# Designing a minibinder against a SpoU-type methyltransferase domain protein

The target is a tRNA/rRNA methyltransferase SpoU type domain-containing protein from Candidatus Daviesbacteria.

Target sequence: MKNYAGLTREERIQKAMSLRKDDFCLVLENLAEESNIAAILRTAEAFGVGKVCIIHPLGSKPHINRGAAKGAVQWLNIEFFTSVSLCFHELRTANFELIGALVDPQAKVLWQEDFSGKVAIVVGNEAQGMSEEAQKLVDKNIYLPMLGLTESLNVSVAAAIFLYEVIRQKER

Starting minibinder: MRSVLEQFRNGRRFRINLNAAYEAALEESEDEEDFDEDSDEFIDRVFDVFDEAWDEMIELEAR

This is the structural model for those sequences.
């Protein structure tokens, strides 16, 4: 907000684009709920995420809330894929490390992972998590420890926490 | 200008770029007398371009 005081609409757009981080991507694999996608896109735009890749399998057309799309389409680079392998290949060709949001024996707690390089965070389906294919293809995993009885957070909330930690490290 | 729908030959795999859909809709609309980039009508056009690309992708996958 303060970054844009006194600017015209065009100047605000140009400044926002110049602040976009080209070393940070977010991958949304098969999210089912439009409201989760919309919230994540809003958060990603606010934090200057360079690109959001949405992997949506064939069989249904993705539905994006018009209000969320206004901000996102102007400021955020959004690409849709029907294939995990194509999406991940493209990111690797661009030298991104793929980091999945998944609890496994080798996963690091979010704040123990180093996000100083080019990173793409992968979040999966609200009920099923990342597909088996995505799990095999990511380079490593991170997780949020649940200290209470709740086993997981809403995906949009988890994504916001992941995005914040990445931005916190990159802004040092 | 980037293509809205891109087909990759080595696997019949596809990418759709929403920013390209936005740019295509903008190019079609910006010279209109009452053009308003923030209007619901314009945003509907962006998604019409996206929807057409998605439908084309589905047809290509069926071949």
């Amino acid at each position: 907000m303060k970054n844009y005081a006194g600017l015209t609409r065009e100047e605000r757009i140009q400044k926002a684009m110049s602040l976009r981080k080209d070393d940070f991507c977010l991958v949304l694999e098969n999210l089912a709920e439009e409201s989760n996608i919309a919230a994540i896109l809003r958060t990603a735009e606010a934090f200057g995420v360079g690109k959001v890749c949405i992997i949506h399998p064939l069989g249904s057309k993705p539905h994006i809330n018009r209000g969320a799309a206004k901000g996102a389409v102007q400021w955020l680079n959004i690409e849709f894929f029907t294939s995990v392998s194509l999406c991940f290949h493209e990111l690797r060709t661009a030298n991104f490390e793929l980091i999945g949001a998944l609890v496994d024996p080798q996963a690091k707690v979010l704040w123990q992972e180093d996000f100083s390089g080019k990173v793409a965070i992968v979040v999966g389906n609200e009920a099923q998590g990342m597909s088996e294919e995505a799990q095999k293809l990511v380079d490593k995993n991170i997780y949020l420890p649940m200290l209470g009885l709740t086993e997981s957070l809403n995906v949009s909330v988890a994504a916001a926490i992941f995005l914040y930690e990445v931005i916190r490290q990159k802004e040092r | 200008m980037r293509s809205v729908l891109e087909q990759f030959r080595n696997g019949r795999r596809f990418r759709i770029n929403l920013n390209a859909a936005y740019e295509a809709a903008l190019e079609e609309s910006e010279d209109e007398e009452d053009f308003d980039e923030d209007s619901d009508e314009f945003i509907d056009r962006v998604f019409d371009v996206f929807d057409e690309a998605w439908d084309e992708m589905i047809e290509l996958e069926a071949r």

All structures and outcomes here come from computational prediction, and none is measured in an assay.

## 1. W54Y

Binder W54, in the second helix, rests against target H56, K61, P62 and T82. Changing it to tyrosine leaves predicted binding unchanged, and the starting design remains the template, the best design so far.

Y54 keeps only K61 as a partner, packing against it and hydrogen bonding to its backbone. That bond may compensate for the smaller ring's lost packing.

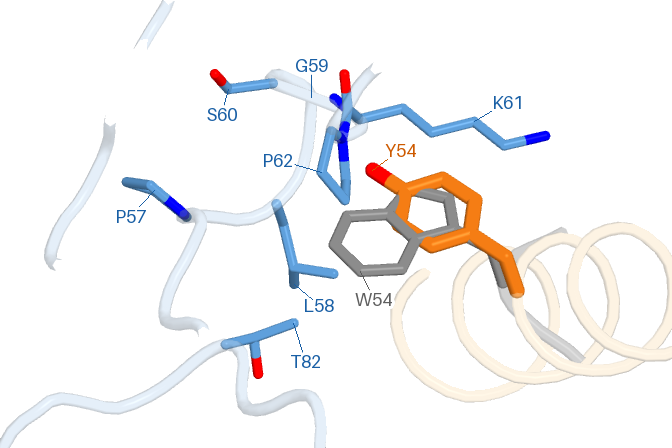
W54Y near target K61, P62 and T82, with the old side chain gray, the new one orange and target residues blue. Dashes in these pictures mark polar contacts in a single prediction; some don't hold up in repeat predictions, and the text doesn't count them.

## 2. I16E

I16, in the binder's second strand, forms a backbone hydrogen bond with target F80. With glutamate here, predicted affinity is lower, and the variant is set aside.

The binder adopts a different pose, in which E16 has no lasting target contact. Glutamate has the same backbone groups, so the effect is probably indirect: isoleucine favors strand geometry and may help hold this segment in place.

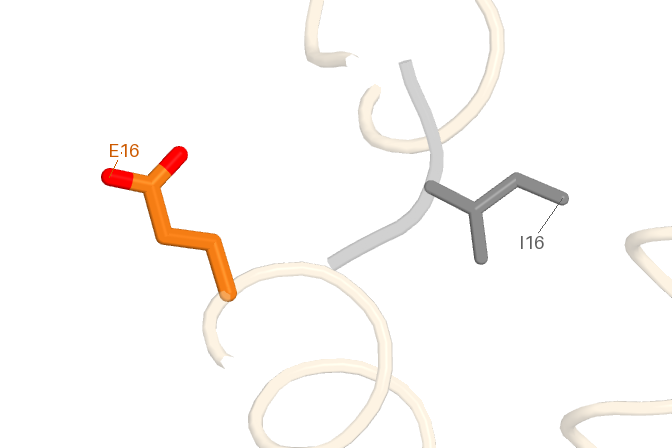
I16E, with the old binder superimposed on the new pose and no target residue near enough to draw.

## 3. R13K and E61Y

Binder R13, in the second strand, hydrogen bonds to target S85 and touches L86, while E61, in the second helix, lies against target L58. Together, R13K and E61Y are predicted to be neutral, and neither is kept.

K13 preserves the arginine's contacts and also touches S83, and Y61 still meets L58. The new side chains appear to do much the same jobs as the old.

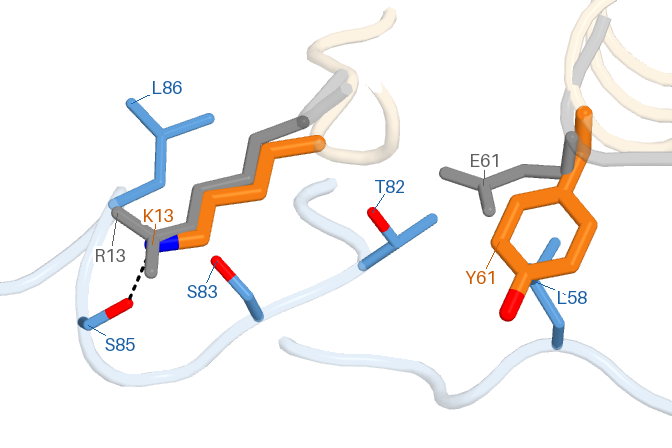
R13K and E61Y with target L58, S83, S85 and L86.

## 4. L26Y

L26, in the binder's first helix, makes no consistent contact with the target. Predicted binding is improved by L26Y, and this variant becomes the template.

Y26 packs against target R9, which also gains a salt bridge with binder E23. An aromatic ring is a good partner for arginine, and the longer side chain probably helps by extending the interface to a residue that leucine does not reach.

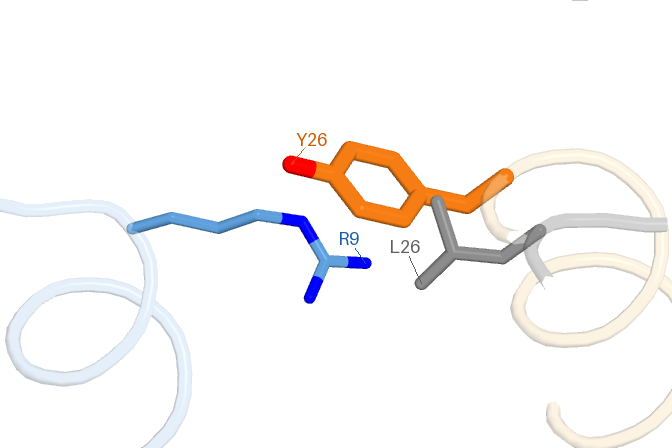
L26Y beside target R9.

## 5. R13E

In the current template, binder R13 touches only target L86. The change to glutamate reverses its charge. Predicted affinity is higher, so E13 joins Y26 in the template.

E13 hydrogen bonds to target S83 and S85 and packs against S83 and L86. Its neighbor F14 gains backbone hydrogen bonds and packing with target T82, although binder L18, W54 and I58 lose some packing. A carboxylate readily accepts hydrogen bonds from serines, and it may thereby anchor this end of the strand.

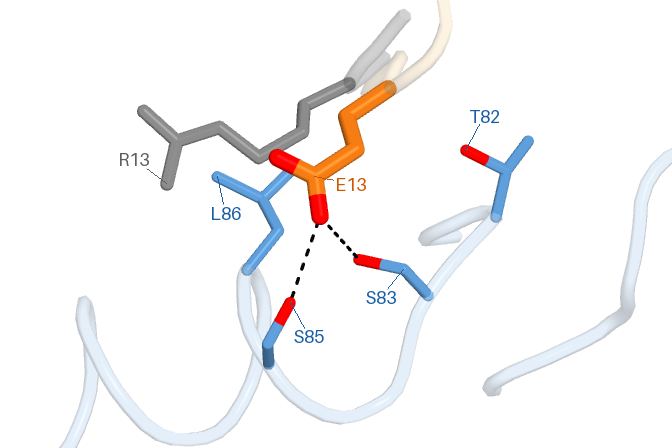
R13E among target T82, S83, S85 and L86.

## 6. R2E and F47R

Binder R2, in the N-terminal loop, forms a salt bridge with target E79, and F47, in the second helix, contacts target R66 and V73. With R2E and F47R combined, predicted binding is unchanged, and the template stands.

Each new residue sits near a like charge, E2 by target E79 and R47 by target R66. However, R47 also hydrogen bonds to target H63 and the I64 backbone. Gains and losses may cancel, but the separate effects are unknown.

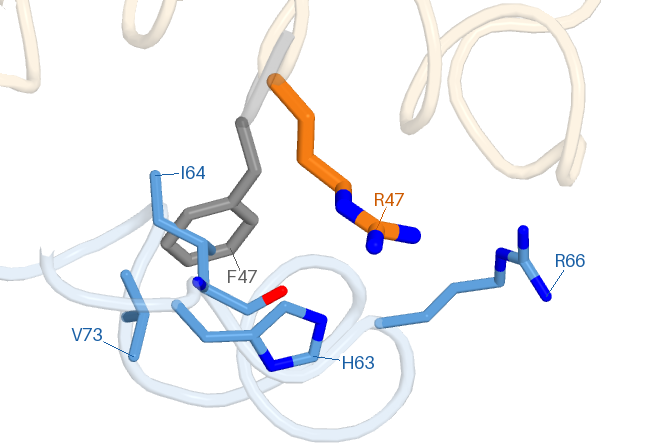
F47R with target H63, I64, R66 and V73.

## 7. R15N and F50M

Binder R15, in the second strand, forms salt bridges with target E79 and E90 and lies against F81. F50, in the second helix, packs against target P62 and F80. The pairing of R15N with F50M is predicted to be deleterious and is not carried forward.

N15 hydrogen bonds to E79 and still touches F81, but the salt bridges disappear. M50 retains F80 and loses P62. Either change could account for the result.

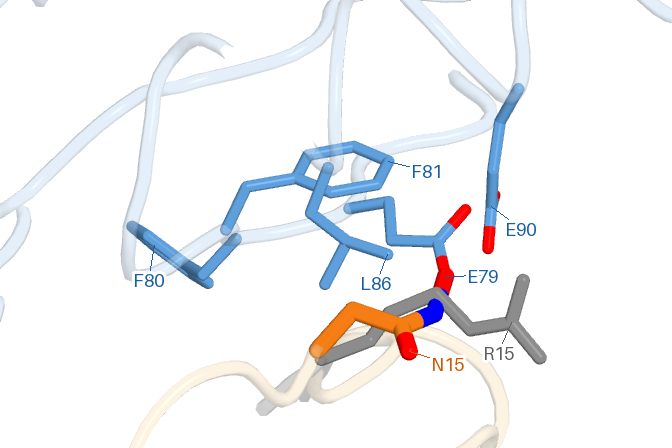
R15N near target E79, F81 and E90.

## 8. E13S

Binder E13 hydrogen bonds to target S83 and S85 and packs against S83 and L86. When it is shortened to serine, predicted binding is reduced, so glutamate stays.

S13 touches only L86. Although serine can form hydrogen bonds, it is probably too short to reach the target serines from here.

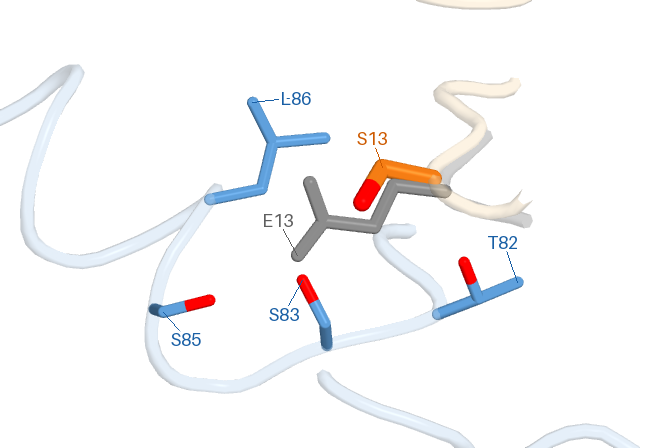
E13S with target S83, S85 and L86.

## 9. E13H

This variant replaces the same glutamate, the partner of target S83, S85 and L86, with histidine. Predicted affinity is lower, and the template keeps E13.

H13 retains the packing and the S83 hydrogen bond but loses S85, and binder F14 no longer packs against target T82. Arginine, serine and histidine all fare worse than glutamate, suggesting that both reach and negative charge matter.

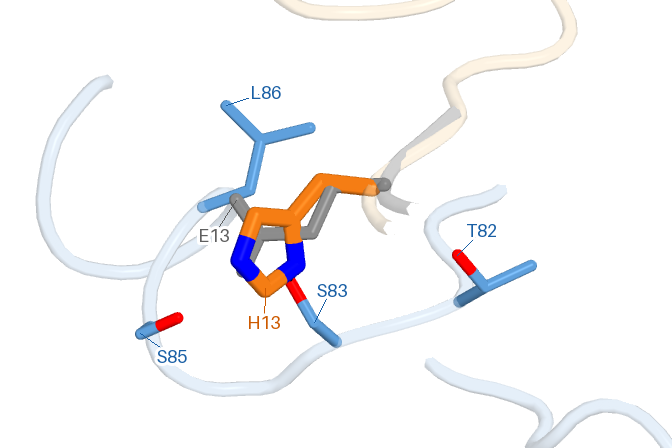
E13H beside target T82, S83, S85 and L86.

## 10. R15N

Here R15N is made alone, removing the binder arginine that contacts target E79, F81 and E90. The change is predicted to be deleterious and is discarded.

Again asparagine reaches E79 and F81 but not E90, and forms no salt bridge. A long, positive side chain seems to suit these glutamates better. R15N could therefore explain the result of variant 7, leaving the effect of F50M unresolved.

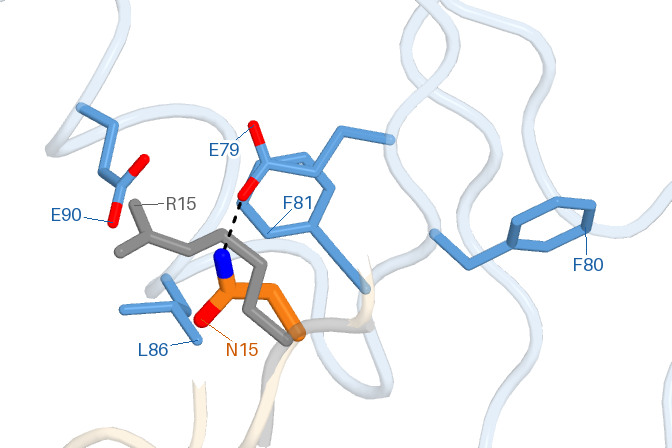
R15N with target E79, F80, F81, L86 and E90.

## 11. F14L

F14, in the binder's second strand, packs against target L58 and T82 and makes backbone hydrogen bonds with T82. With F14L, predicted binding is greatly reduced, and phenylalanine is retained.

L14 only grazes target F80, F81, T82 and L86, and the backbone bonds to T82 are gone. Binder D44 and D48 also lose contacts with target R66. The ring probably seats the strand for pairing in a way that the smaller leucine cannot.

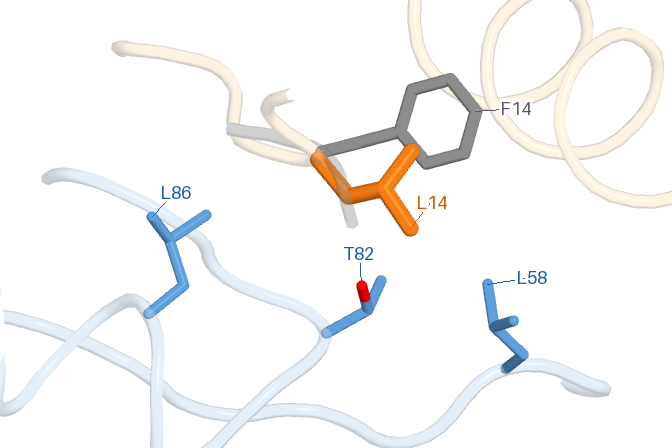
F14L near target L58, T82 and L86.

## 12. L18M

L18, at the start of the binder's first helix, packs against target I78 and shares a backbone hydrogen bond with it. Methionine is predicted to be beneficial, and the variant becomes the new template.

M18 keeps these contacts and also reaches target V73. Its longer, flexible side chain probably fits this hydrophobic patch better than branched leucine does.

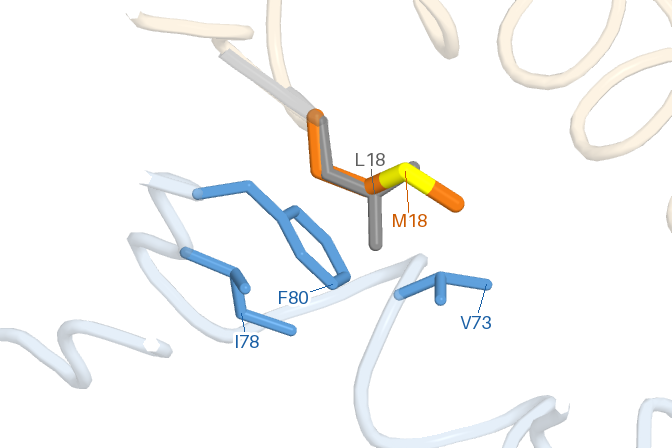
L18M with target V73, I78 and F80.

## 13. I43Q

I43, in the binder's second helix, lies against target K70, V73 and Q74. For I43Q, predicted affinity is lower, so isoleucine remains.

Q43 touches only K70. Binder Y22 gains a hydrogen bond to target Q74 but loses V73, and binder D38 loses its bond to Q74. A polar amide appears less suited than isoleucine to covering the nonpolar surface around V73.

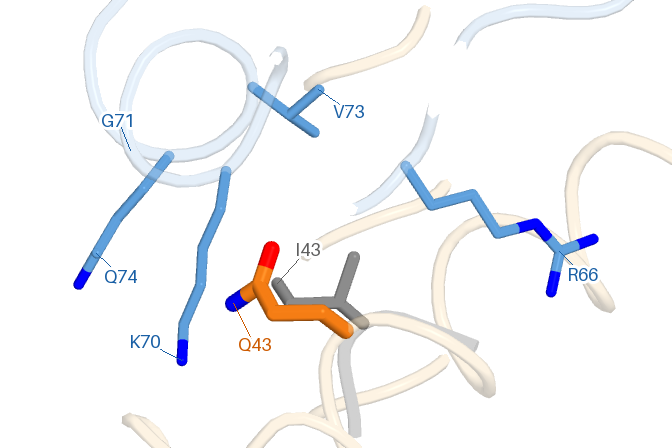
I43Q beside target K70, V73 and Q74.

## 14. R15K and M57A

Binder R15 contacts target E79, F81 and E90, while M57, in the second helix, packs against target L58 and T82. When R15K and M57A are made together, predicted binding is improved, and both enter the template.

K15 preserves the salt bridges and packing, whereas A57 only brushes L58. Binder W54 gains contact with target L58 and a hydrogen bond to the S60 backbone, and M18 reaches target F80. The small alanine may let W54 settle closer, but neither change is tested alone, so the credit cannot be assigned.

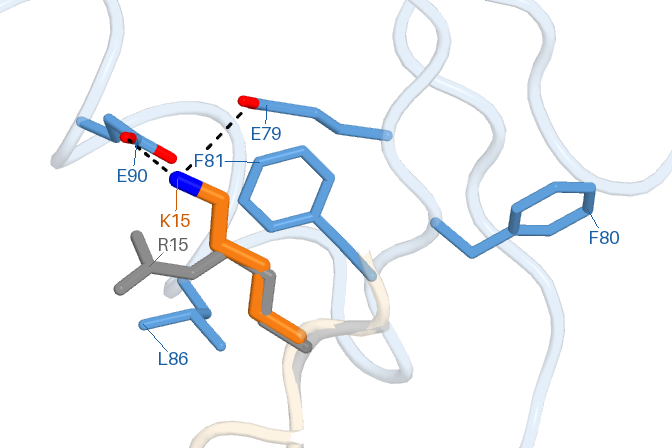
R15K near target E79, F81 and E90.

## 15. A57E

Binder A57, in glancing contact with target L58, is changed to glutamate. Predicted affinity is much lower, and the template keeps alanine.

E57 finds no stable partner, and binder W54 loses its packing against L58. Because the bulky methionine is accommodated here in earlier templates, size alone is an unlikely cause. A charge beside the nonpolar L58 is the more plausible problem.

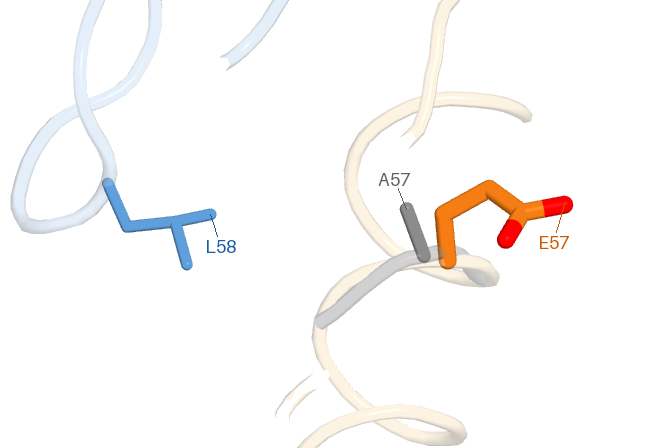
A57E beside target L58.

## 16. S3K

S3, in the binder's N-terminal loop, has no persistent target contact. S3K is predicted to be neutral and is not adopted.

K3 likewise stays clear of the target. Salt bridges from binder R2 to target E79 and from binder D38 to target K2 disappear, suggesting that they contribute little.

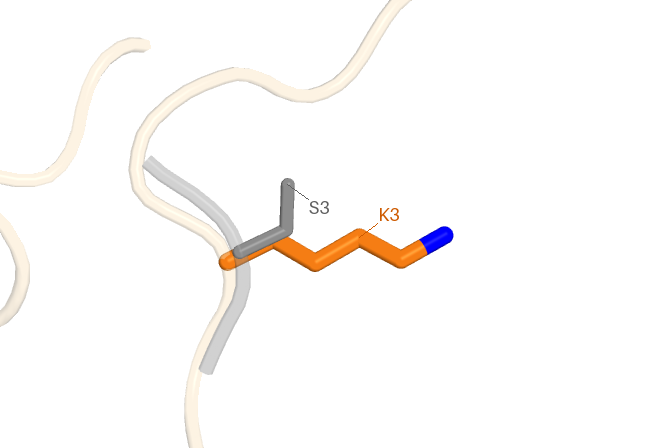
S3K, with no target residue close enough to be shown.

## The resulting design

The best design is variant 14, which carries R13E, R15K, L18M, L26Y and M57A. Its predicted binding is greatly improved over the start, and its interface is modelled with confidence.

Final sequence: MRSVLEQFRNGREFKINMNAAYEAAYEESEDEEDFDEDSDEFIDRVFDVFDEAWDEAIELEAR

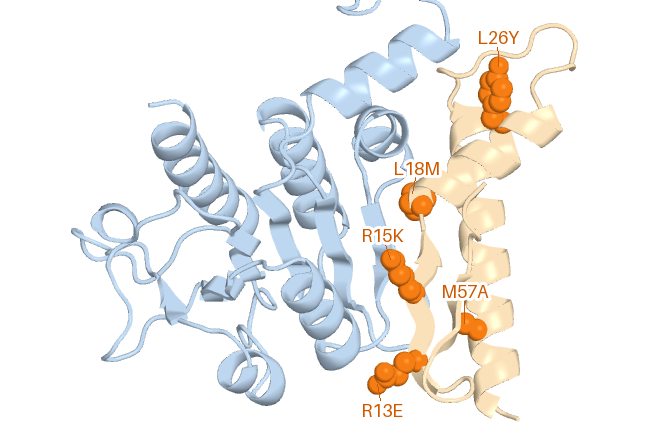
The final complex, with the target pale blue, the binder pale orange and the side chains that differ from the start as orange spheres.

## What the target wants from a binder

The predictions favor a binder that pairs its backbone with target I78, F80 and T82, here through M18, I16 and F14. Along this stretch, they favor glutamate at binder position 13 for the target serines, phenylalanine at 14 against L58 and T82, isoleucine at 16, and a long, positive side chain at 15 for E79 and E90.

Around target V73, the preference is for hydrophobic side chains, with methionine at binder position 18 and isoleucine at 43. Tyrosine at 26 extends the interface to target R9. Binder W54 covers the target surface from H56 to P62, although tyrosine serves about as well in the starting design. Acidic binder residues face target R9, K61, R66 and K70, but their individual contributions are untested.

The predictions disfavor glutamate at binder positions 16 and 57, leucine at 14, asparagine at 15, glutamine at 43, and serine or histidine at 13. Above all, they favor keeping the ring at 14 and avoiding negative charge at 57, both next to target L58.